Designing a minibinder against an ArsR-family transcriptional regulator

The target, an ArsR-family regulator from Bacteriovoracales (possibly one domain of it): MNKVLKKAPIVAENLKLLAHEGRLKILCFLCDGEKSVSELEELTQLSQSQISQYLKKFEDKKIVRIRKDGKWSYYQICDQKMYSLIQSLHDIYCN

The starting binder, 73 residues long: SNDDEDDSPAGLRRRRAIYQMLLAAVRYMIAKAEEAIASGQGSEETEEELAFAKLMEHRLILHLAEIEAKLNS

Backbone model:
């Protein structure tokens, strides 16, 4: 009981990131593997500037990390708790 | 998904624990969003968060009831 109540604000902060269609789309696609901004633009139909802003926010919160390969930047979920949370959302809404 | 693979008592208890934690989190979100709206500090984003949290709360309550029924059968 007390342990759950202490974690509720932390989990709620992460859920707020997912309570937005654009942010949720990006993170859901990243659950399938790393993606470049161009790939995310194609998959989400969001603008490059919107995607970059959301990815910067996720990077600042250490939810994603960047891997650079020449000119290309690839983004990957690196927060296992966020990954698990997205899987739980899928189970909750799709079942 | 995990649902498809583990309806054992241990699997059900793990899901219950996860959903109970999520339920506490969404209730925290609801309380904070409603407080912000009542004090005139809500935004369109606040309303989106509230709607998301209420829908998730509803789904979590249903799933928890289903889990409890399976554990008690």
């Amino acid at each position: 009981m007390n342990k759950v109540l202490k974690k509720a604000p932390i989990v709620a902060e992460n859920l707020k990131l997912l309570a937005h269609e654009g942010r949720l789309k990006i993170l859901c696609f990243l659950c399938d593997g790393e993606k470049s901004v161009s790939e995310l633009e194609e998959l989400t139909q969001l603008s490059q500037s919107q995607i970059s802003q959301y990815l910067k926010k996720f990077e600042d919160k250490k939810i994603v990390r960047i891997r650079k390969d020449g000119k290309w930047s690839y983004y990957q979920i690196c927060d296992q708790k966020m990954y698990s949370l997205i899987q739980s959302l899928h189970d909750i809404y799709c079942n | 998904s995990n649902d498809d693979e583990d309806d054992s008592p241990a699997g059900l208890r793990r899901r219950r624990a996860i959903y109970q934690m999520l339920l506490a989190a969404v209730r925290y979100m609801i309380a904070k969003a409603e407080e912000a709206i009542a004090s005139g500090q809500g935004s369109e984003e606040t309303e989106e968060e509230l709607a998301f949290a209420k829908l998730m709360e509803h789904r979590l309550i249903l799933h928890l009831a289903e889990i409890e029924a399976k554990l008690n059968s």

The site is largely helical and joins two stretches of the target. One includes Pro9, Val11, Ala12, Leu15, Lys16, Ala19 and Arg23; the other, at the C-terminus, includes Leu89, Ile92, Tyr93 and Asn95. The binder meets them with two helices, the first presenting positions 19 to 29 and the second positions 45 to 63.

All structures here are predicted, and every binding outcome is computed from them, not measured. Each round edits the working design, meaning the best so far. Edited positions always belong to the binder.

1. Met29 on the first helix rests against target Ala12, Leu15 and Lys16, and Glu49 on the second also meets Lys16. Following M29Y and E49Y, how does the binder compare with the working design? It is predicted to bind worse. It docks differently, with Tyr29 on target Ser84 and Tyr49 on target Lys81. Two aromatic rings may be too bulky for the original arrangement.

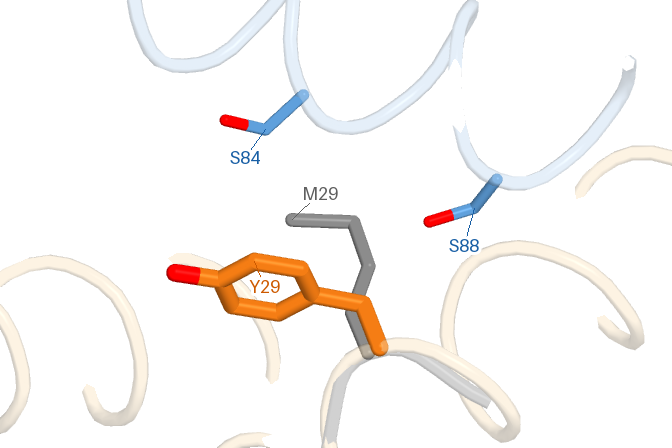
M29Y near target Ser84 and Ser88, with the earlier binder overlaid on the variant's pose (old side chain gray, new one orange, target residues blue). The close-ups each come from a single predicted structure, whose polar contacts are dashed; some don't hold up in repeat predictions, and the text doesn't count them.

2. Met21 touches target Val11, and Met56 touches target Leu15 and Leu89. Arg59 lies along target Ile92 and Tyr93, hydrogen-bonding to the Ile92 backbone. Are M21Y, M56A and R59K together deleterious? Yes, severely so in the prediction. The variant has no reliable placement on the target. Alanine removes hydrophobic bulk, lysine lacks arginine's broad hydrogen-bonding group and tyrosine needs more room, so any of the three could be responsible.

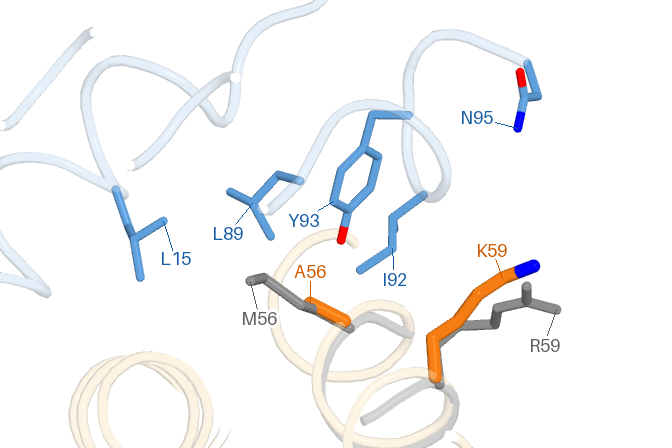
M56A and R59K with target Leu15, Leu89, Ile92, Tyr93 and Asn95.

3. Tyr19 and His63 approach target Ile92 from different helices. His63 also bonds to its backbone and touches target Asn95. How does the Y19L, H63Q variant bind compared with the working design? Much more weakly, by prediction. Its position on the target is uncertain. Changing two of Ile92's partners at once may loosen this end of the interface.

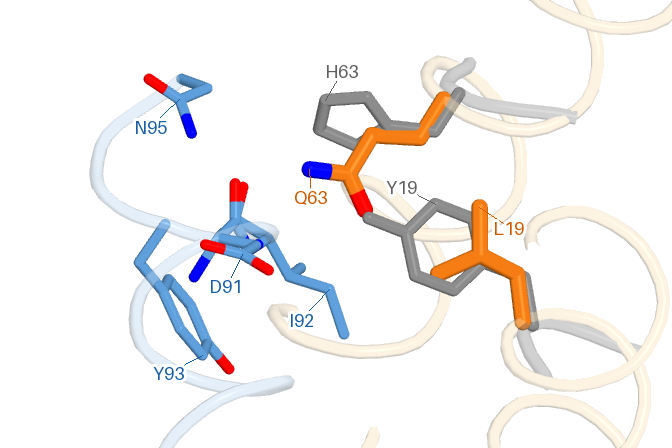
H63Q and Y19L overlaid on the earlier pose, with target Asp91, Ile92, Tyr93 and Asn95.

4. Met29 covers target Ala12, Leu15 and Lys16, with Glu49 also against Lys16. Would swapping in the M29L, E49T variant improve our hit? No, it is a predicted setback. Neither new residue keeps a stable contact, and the binder shifts. Its Phe52 leaves target Leu15 and Leu89, and its His63 loses the backbone bond to Ile92. The shorter, branched side chains may not reach far enough.

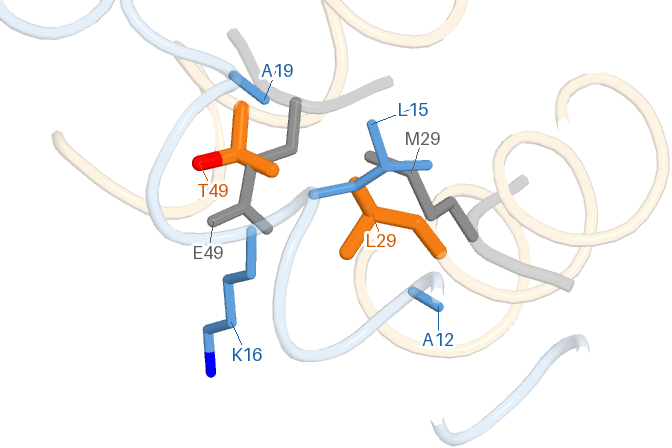
M29L and E49T with target Ala12, Leu15, Lys16 and Ala19.

5. Ala25 sits against target Val11, and Met56 against target Leu15 and Leu89. Following A25R and M56L, how does binding compare with the working design? It is expected to be far worse. No dependable pose emerges. A long, charged arginine seems ill suited to a nonpolar spot that held a methyl group, though this round alone cannot separate the edits.

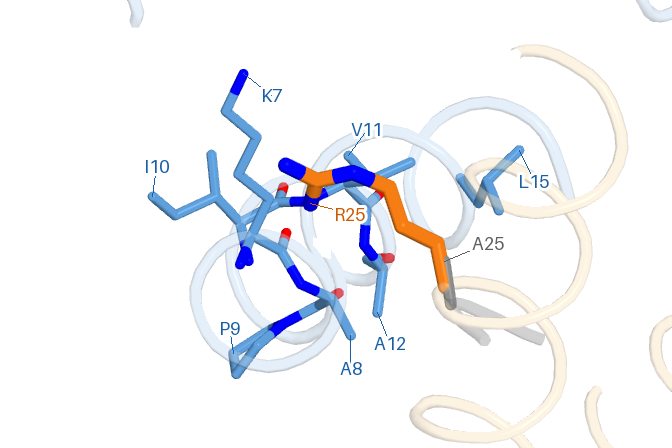
A25R overlaid on the earlier pose, with target Lys7 through Ala12 and Leu15.

6. Leu22, on the first helix, only grazes target Val11, Leu85, Ser88 and Ile92. Glu49 meets target Lys16, and His63 meets target Ile92 and Asn95. Is the combination of L22I, E49Q and H63K deleterious? Yes, modelled binding declines. Ile22 settles on Leu85, Gln49 stays on Lys16, and Lys63 keeps touching Ile92 while its backbone bond moves to Asn95. The binder's Phe52 loses target Leu89. Removing a negative charge beside Lys16 is one plausible cost.

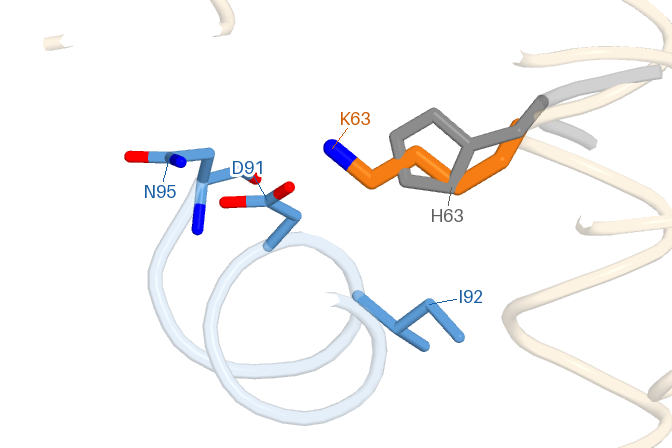
H63K with target Asp91, Ile92 and Asn95.

7. Met56, midway along the second helix, touches target Leu15 and Leu89. How does the M56L variant bind compared with the working design? It is predicted to bind much more tightly, and becomes the working design. Leu56 nestles among target Leu89, Ile92 and Tyr93. Elsewhere, the binder's Met21 gains target Lys7 and its Phe52 gives up Leu89. Leucine probably fills this hydrophobic patch well while being less flexible than methionine. The result also points to A25R as the trouble in round 5.

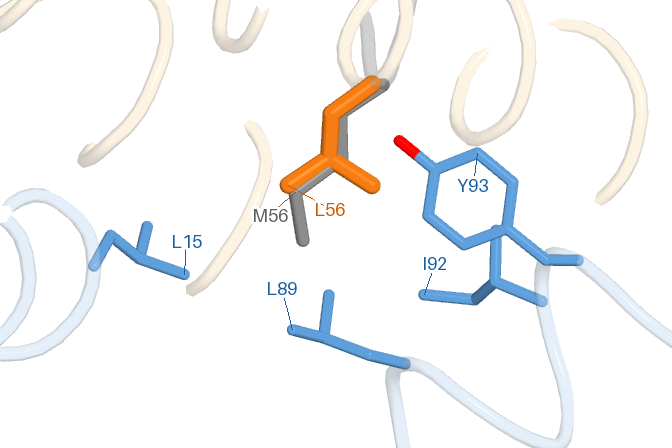
M56L with target Leu15, Leu89, Ile92 and Tyr93.

8. Met29 still spans target Ala12, Leu15 and Lys16. Would the M29V variant improve our hit? No, the computed setback is large. Val29 keeps Ala12 and Lys16 but misses Leu15. Along the same helix, Met21 loses target Lys7 and Ala25 loses target Ala8. Methionine's long, unbranched chain seems to reach Leu15 in a way that the valine, leucine and tyrosine variants do not reproduce.

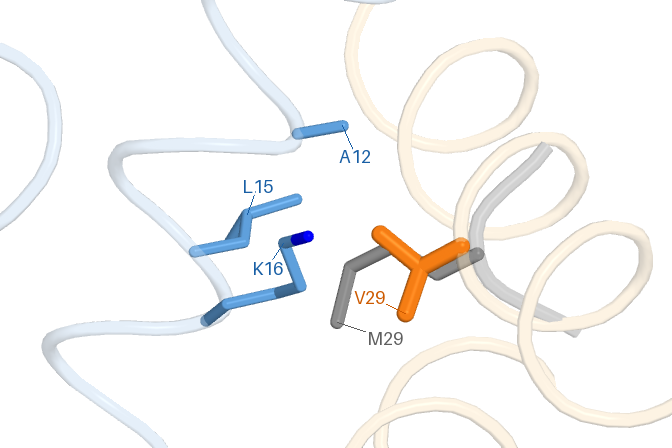
M29V with target Ala12, Leu15 and Lys16.

9. Met21 now lies against Val4, Lys7 and Val11, near the target's N-terminus. Following M21W, how does the binder compare with the working design? Predicted binding is far worse. The variant cannot be placed with confidence. A rigid indole ring is probably too large here, which would also fit the result with tyrosine in round 2.

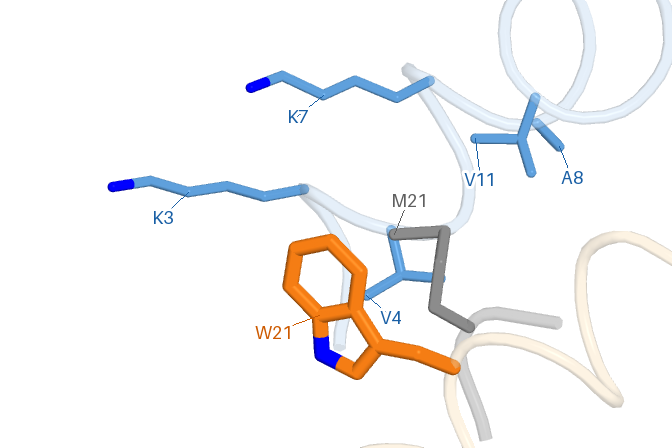
M21W with target Lys3, Val4, Lys7, Ala8 and Val11.

10. Tyr28, on the first helix, covers target Pro9 and Ala12. His63 touches target Asn95 and Ile92, bonding to the Ile92 backbone. Are Y28I and H63K deleterious? No, the pair is predicted to be advantageous, and both edits join the working design. Ile28 keeps the old contacts and adds target Ala8. Lys63 lies on Ile92 and bonds to the Asn95 backbone. The binder's Met21 also gains Ala8, and its Leu56 gains target Leu15. A compact side chain at 28 may let the helices sit closer, but neither edit is tested alone.

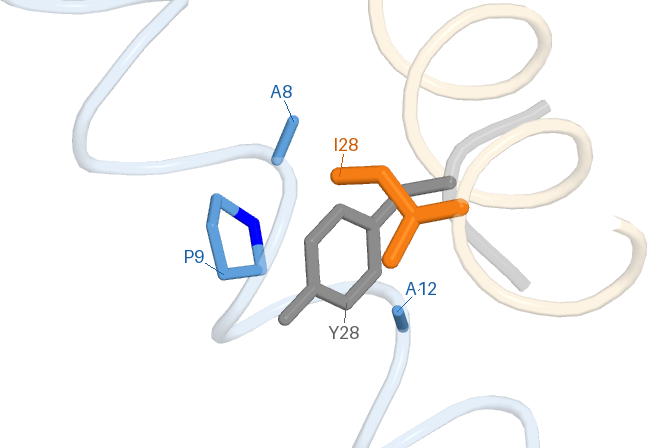
Y28I with target Ala8, Pro9 and Ala12.

11. Met21 contacts target Val4, Lys7, Ala8 and Val11. Leu22 brushes target Val11, Leu85, Ser88 and Ile92, while Lys32, farther along the first helix, skims target Glu13. How does the M21L, L22I, K32E variant bind compared with the working design? More tightly, by prediction, so all three edits carry forward. Leu21 keeps the same partners, and Ile22 rests on Leu85. Glu32 forms a salt bridge with target Lys16, although it sits near the like-charged Glu13. The bridge may outweigh that repulsion, but the gain belongs to the three edits together.

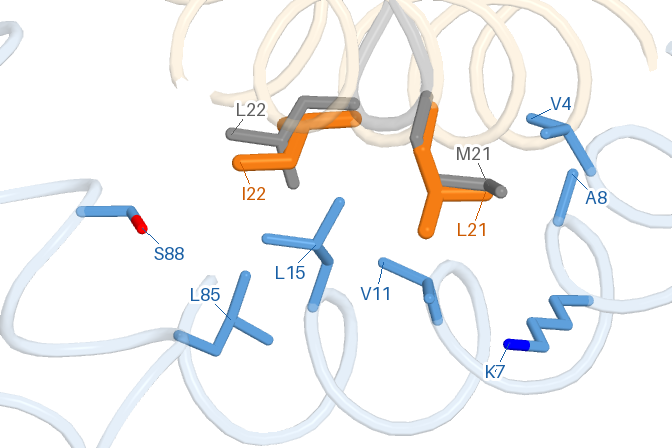
M21L and L22I with target Val4, Lys7, Ala8, Val11, Leu15, Leu85 and Ser88.

12. Glu32 pairs with target Lys16 close to target Glu13, and Leu60 on the second helix touches target Ile92. Would the E32S, L60W variant improve our hit? No, it is a major predicted setback. The modelled pose becomes unreliable. Serine cannot make the salt bridge, and tryptophan may crowd Ile92.

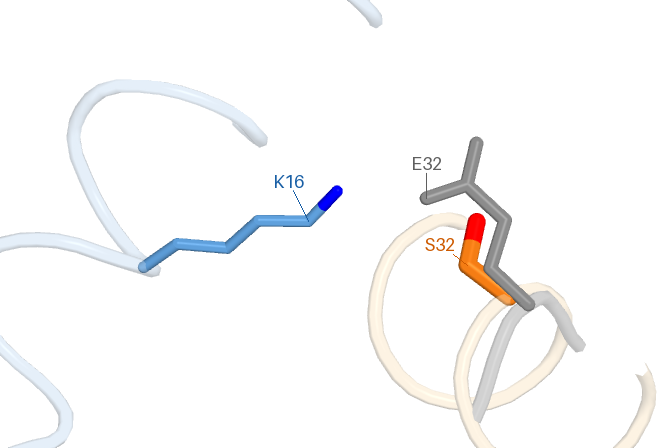
E32S overlaid on the earlier pose, with target Lys16.

13. Glu32 bridges to target Lys16. Glu45, which began in a salt bridge with target Arg23, now only brushes it. Following E32I and E45Q, how does binding compare with the working design? It is computed to be far worse. Ile32 finds no lasting partner and Gln45 remains marginal, though the binder's Glu48 picks up target His20. As in round 12, losing the bridge to Lys16 is a likely contributor, and here two negative charges go at once.

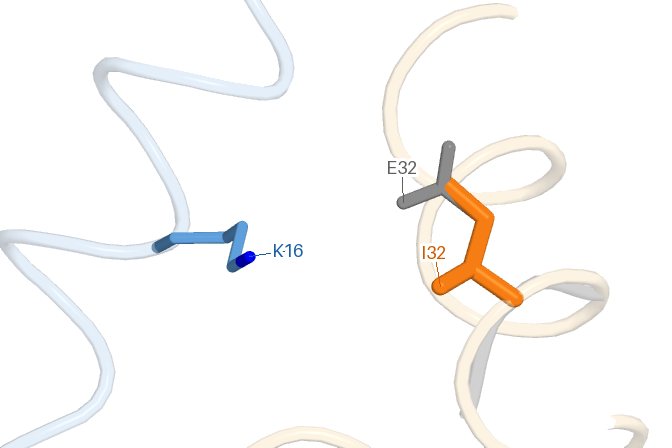
E32I with target Lys16.

14. Ile28 covers target Ala8, Pro9 and Ala12. Arg59 lies on target Ile92 and Tyr93, now bonding to the Tyr93 backbone, and Lys63 touches Ile92 and bonds to the backbone of target Asn95. Are I28S, R59A and K63M deleterious? Yes, strongly so in the model. The binder docks another way, with Ser28 making no consistent contact, Ala59 grazing target Leu15 and Met63 landing on target Leu15 and Lys16. Removing a hydrophobic contact and both backbone bonds probably leaves too little to hold the original orientation.

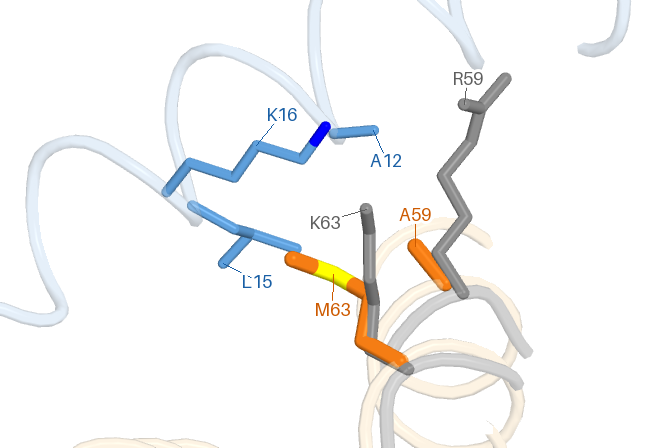
K63M and R59A with target Ala12, Leu15 and Lys16, the earlier binder overlaid on the variant's pose.

15. Glu49 lies against target Lys16. How does the E49F variant bind compared with the working design? It is expected to bind far more weakly. Phe49 touches Lys16 and adds target Ala19, but the binder's neighbouring Phe52 loses target Leu15 and Leu18. The ring may displace more useful packing. Tyrosine, threonine, glutamine and phenylalanine all remove the charge at 49, and all appear in variants predicted to be weaker, suggesting that an acid suits Lys16.

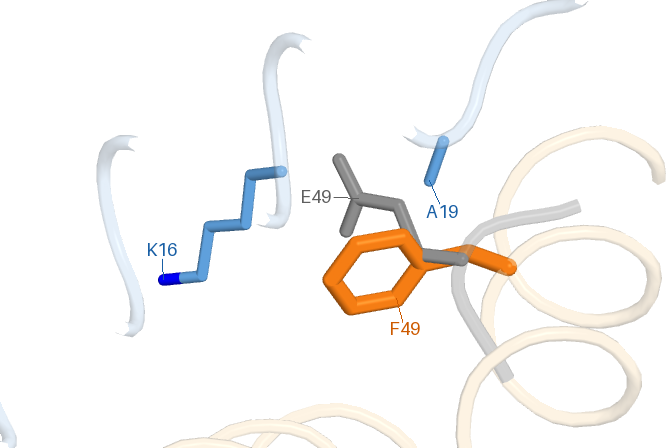
E49F with target Lys16 and Ala19.

16. Ala25 fits against target Ala8, Val11 and Ala12. Beside it, Ala24 skims target Leu5 and Ala8, and Val26 skims target Leu15. Would the A24V, A25V, V26A variant improve our hit? No, predicted binding falls sharply. Val25 adds Leu15 and the binder's Arg59 regains its bond to the target Ile92 backbone, but Val24 and Ala26 hold no regular contact. The binder's Leu21 loses target Lys7, Ala8 and Val11. Extra bulk at 25 may wedge the helices apart, consistent with the arginine result.

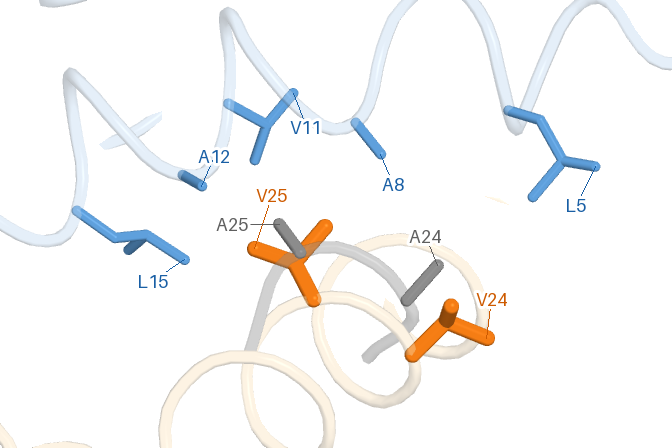
A25V and A24V with target Leu5, Ala8, Val11, Ala12 and Leu15.

17. Ile22 touches target Leu85, and Phe52 covers target Leu15, Leu18 and Ala19. Arg59 lies on target Ile92 and Tyr93, bonding to the Tyr93 backbone. Following I22Q, F52V and R59I, how does the binder compare with the working design? It is predicted to bind far worse. No trustworthy pose is found. The edits make one hydrophobic contact polar, shrink another and remove a hydrogen-bond donor, and their effects cannot be separated.

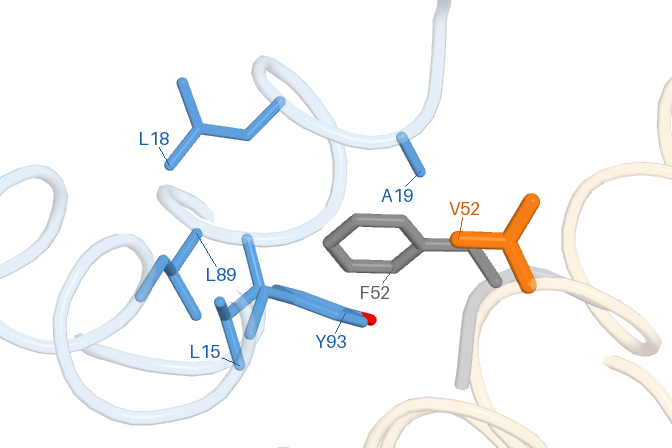
F52V overlaid on the earlier pose, with target Leu15, Leu18, Ala19, Leu89 and Tyr93.

The best design is the one from round 11, carrying M21L, L22I, Y28I, K32E, M56L and H63K. It is predicted to bind far better than the start, with a confidently modelled interface.

Its sequence: SNDDEDDSPAGLRRRRAIYQLILAAVRIMIAEAEEAIASGQGSEETEEELAFAKLLEHRLILKLAEIEAKLNS

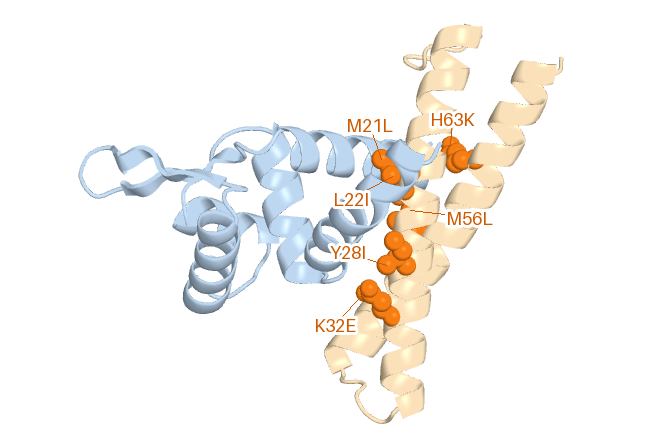
The final complex, with the target pale blue, the binder pale orange and side chains that differ from the start as orange spheres.

For this target, the predictions favor closely fitted hydrophobic side chains. On the binder's first helix, that means leucine at 21, alanine at 25 and isoleucine at 28 along the target face from Val4 to Ala12, isoleucine at 22 on target Leu85, and methionine at 29 reaching target Leu15. On the second, Phe52 covers target Leu15, Leu18 and Ala19, while leucine at 56, the one gain traced to a single edit, fits among target Leu89, Ile92 and Tyr93. The binder's Tyr19, Leu55 and Leu60 complete the packing around Ile92 and Tyr93.

Around this core, the predictions favor glutamates at binder positions 32 and 49 beside target Lys16, and long hydrogen-bond donors, Arg59 and Lys63, at the target's C-terminal backbone. They argue against large rings at 21 or 49, added bulk at 25, shorter side chains at 29, and removing the acids near Lys16. The evidence is firmest at 21, 29, 49 and 56, where edits were tested singly.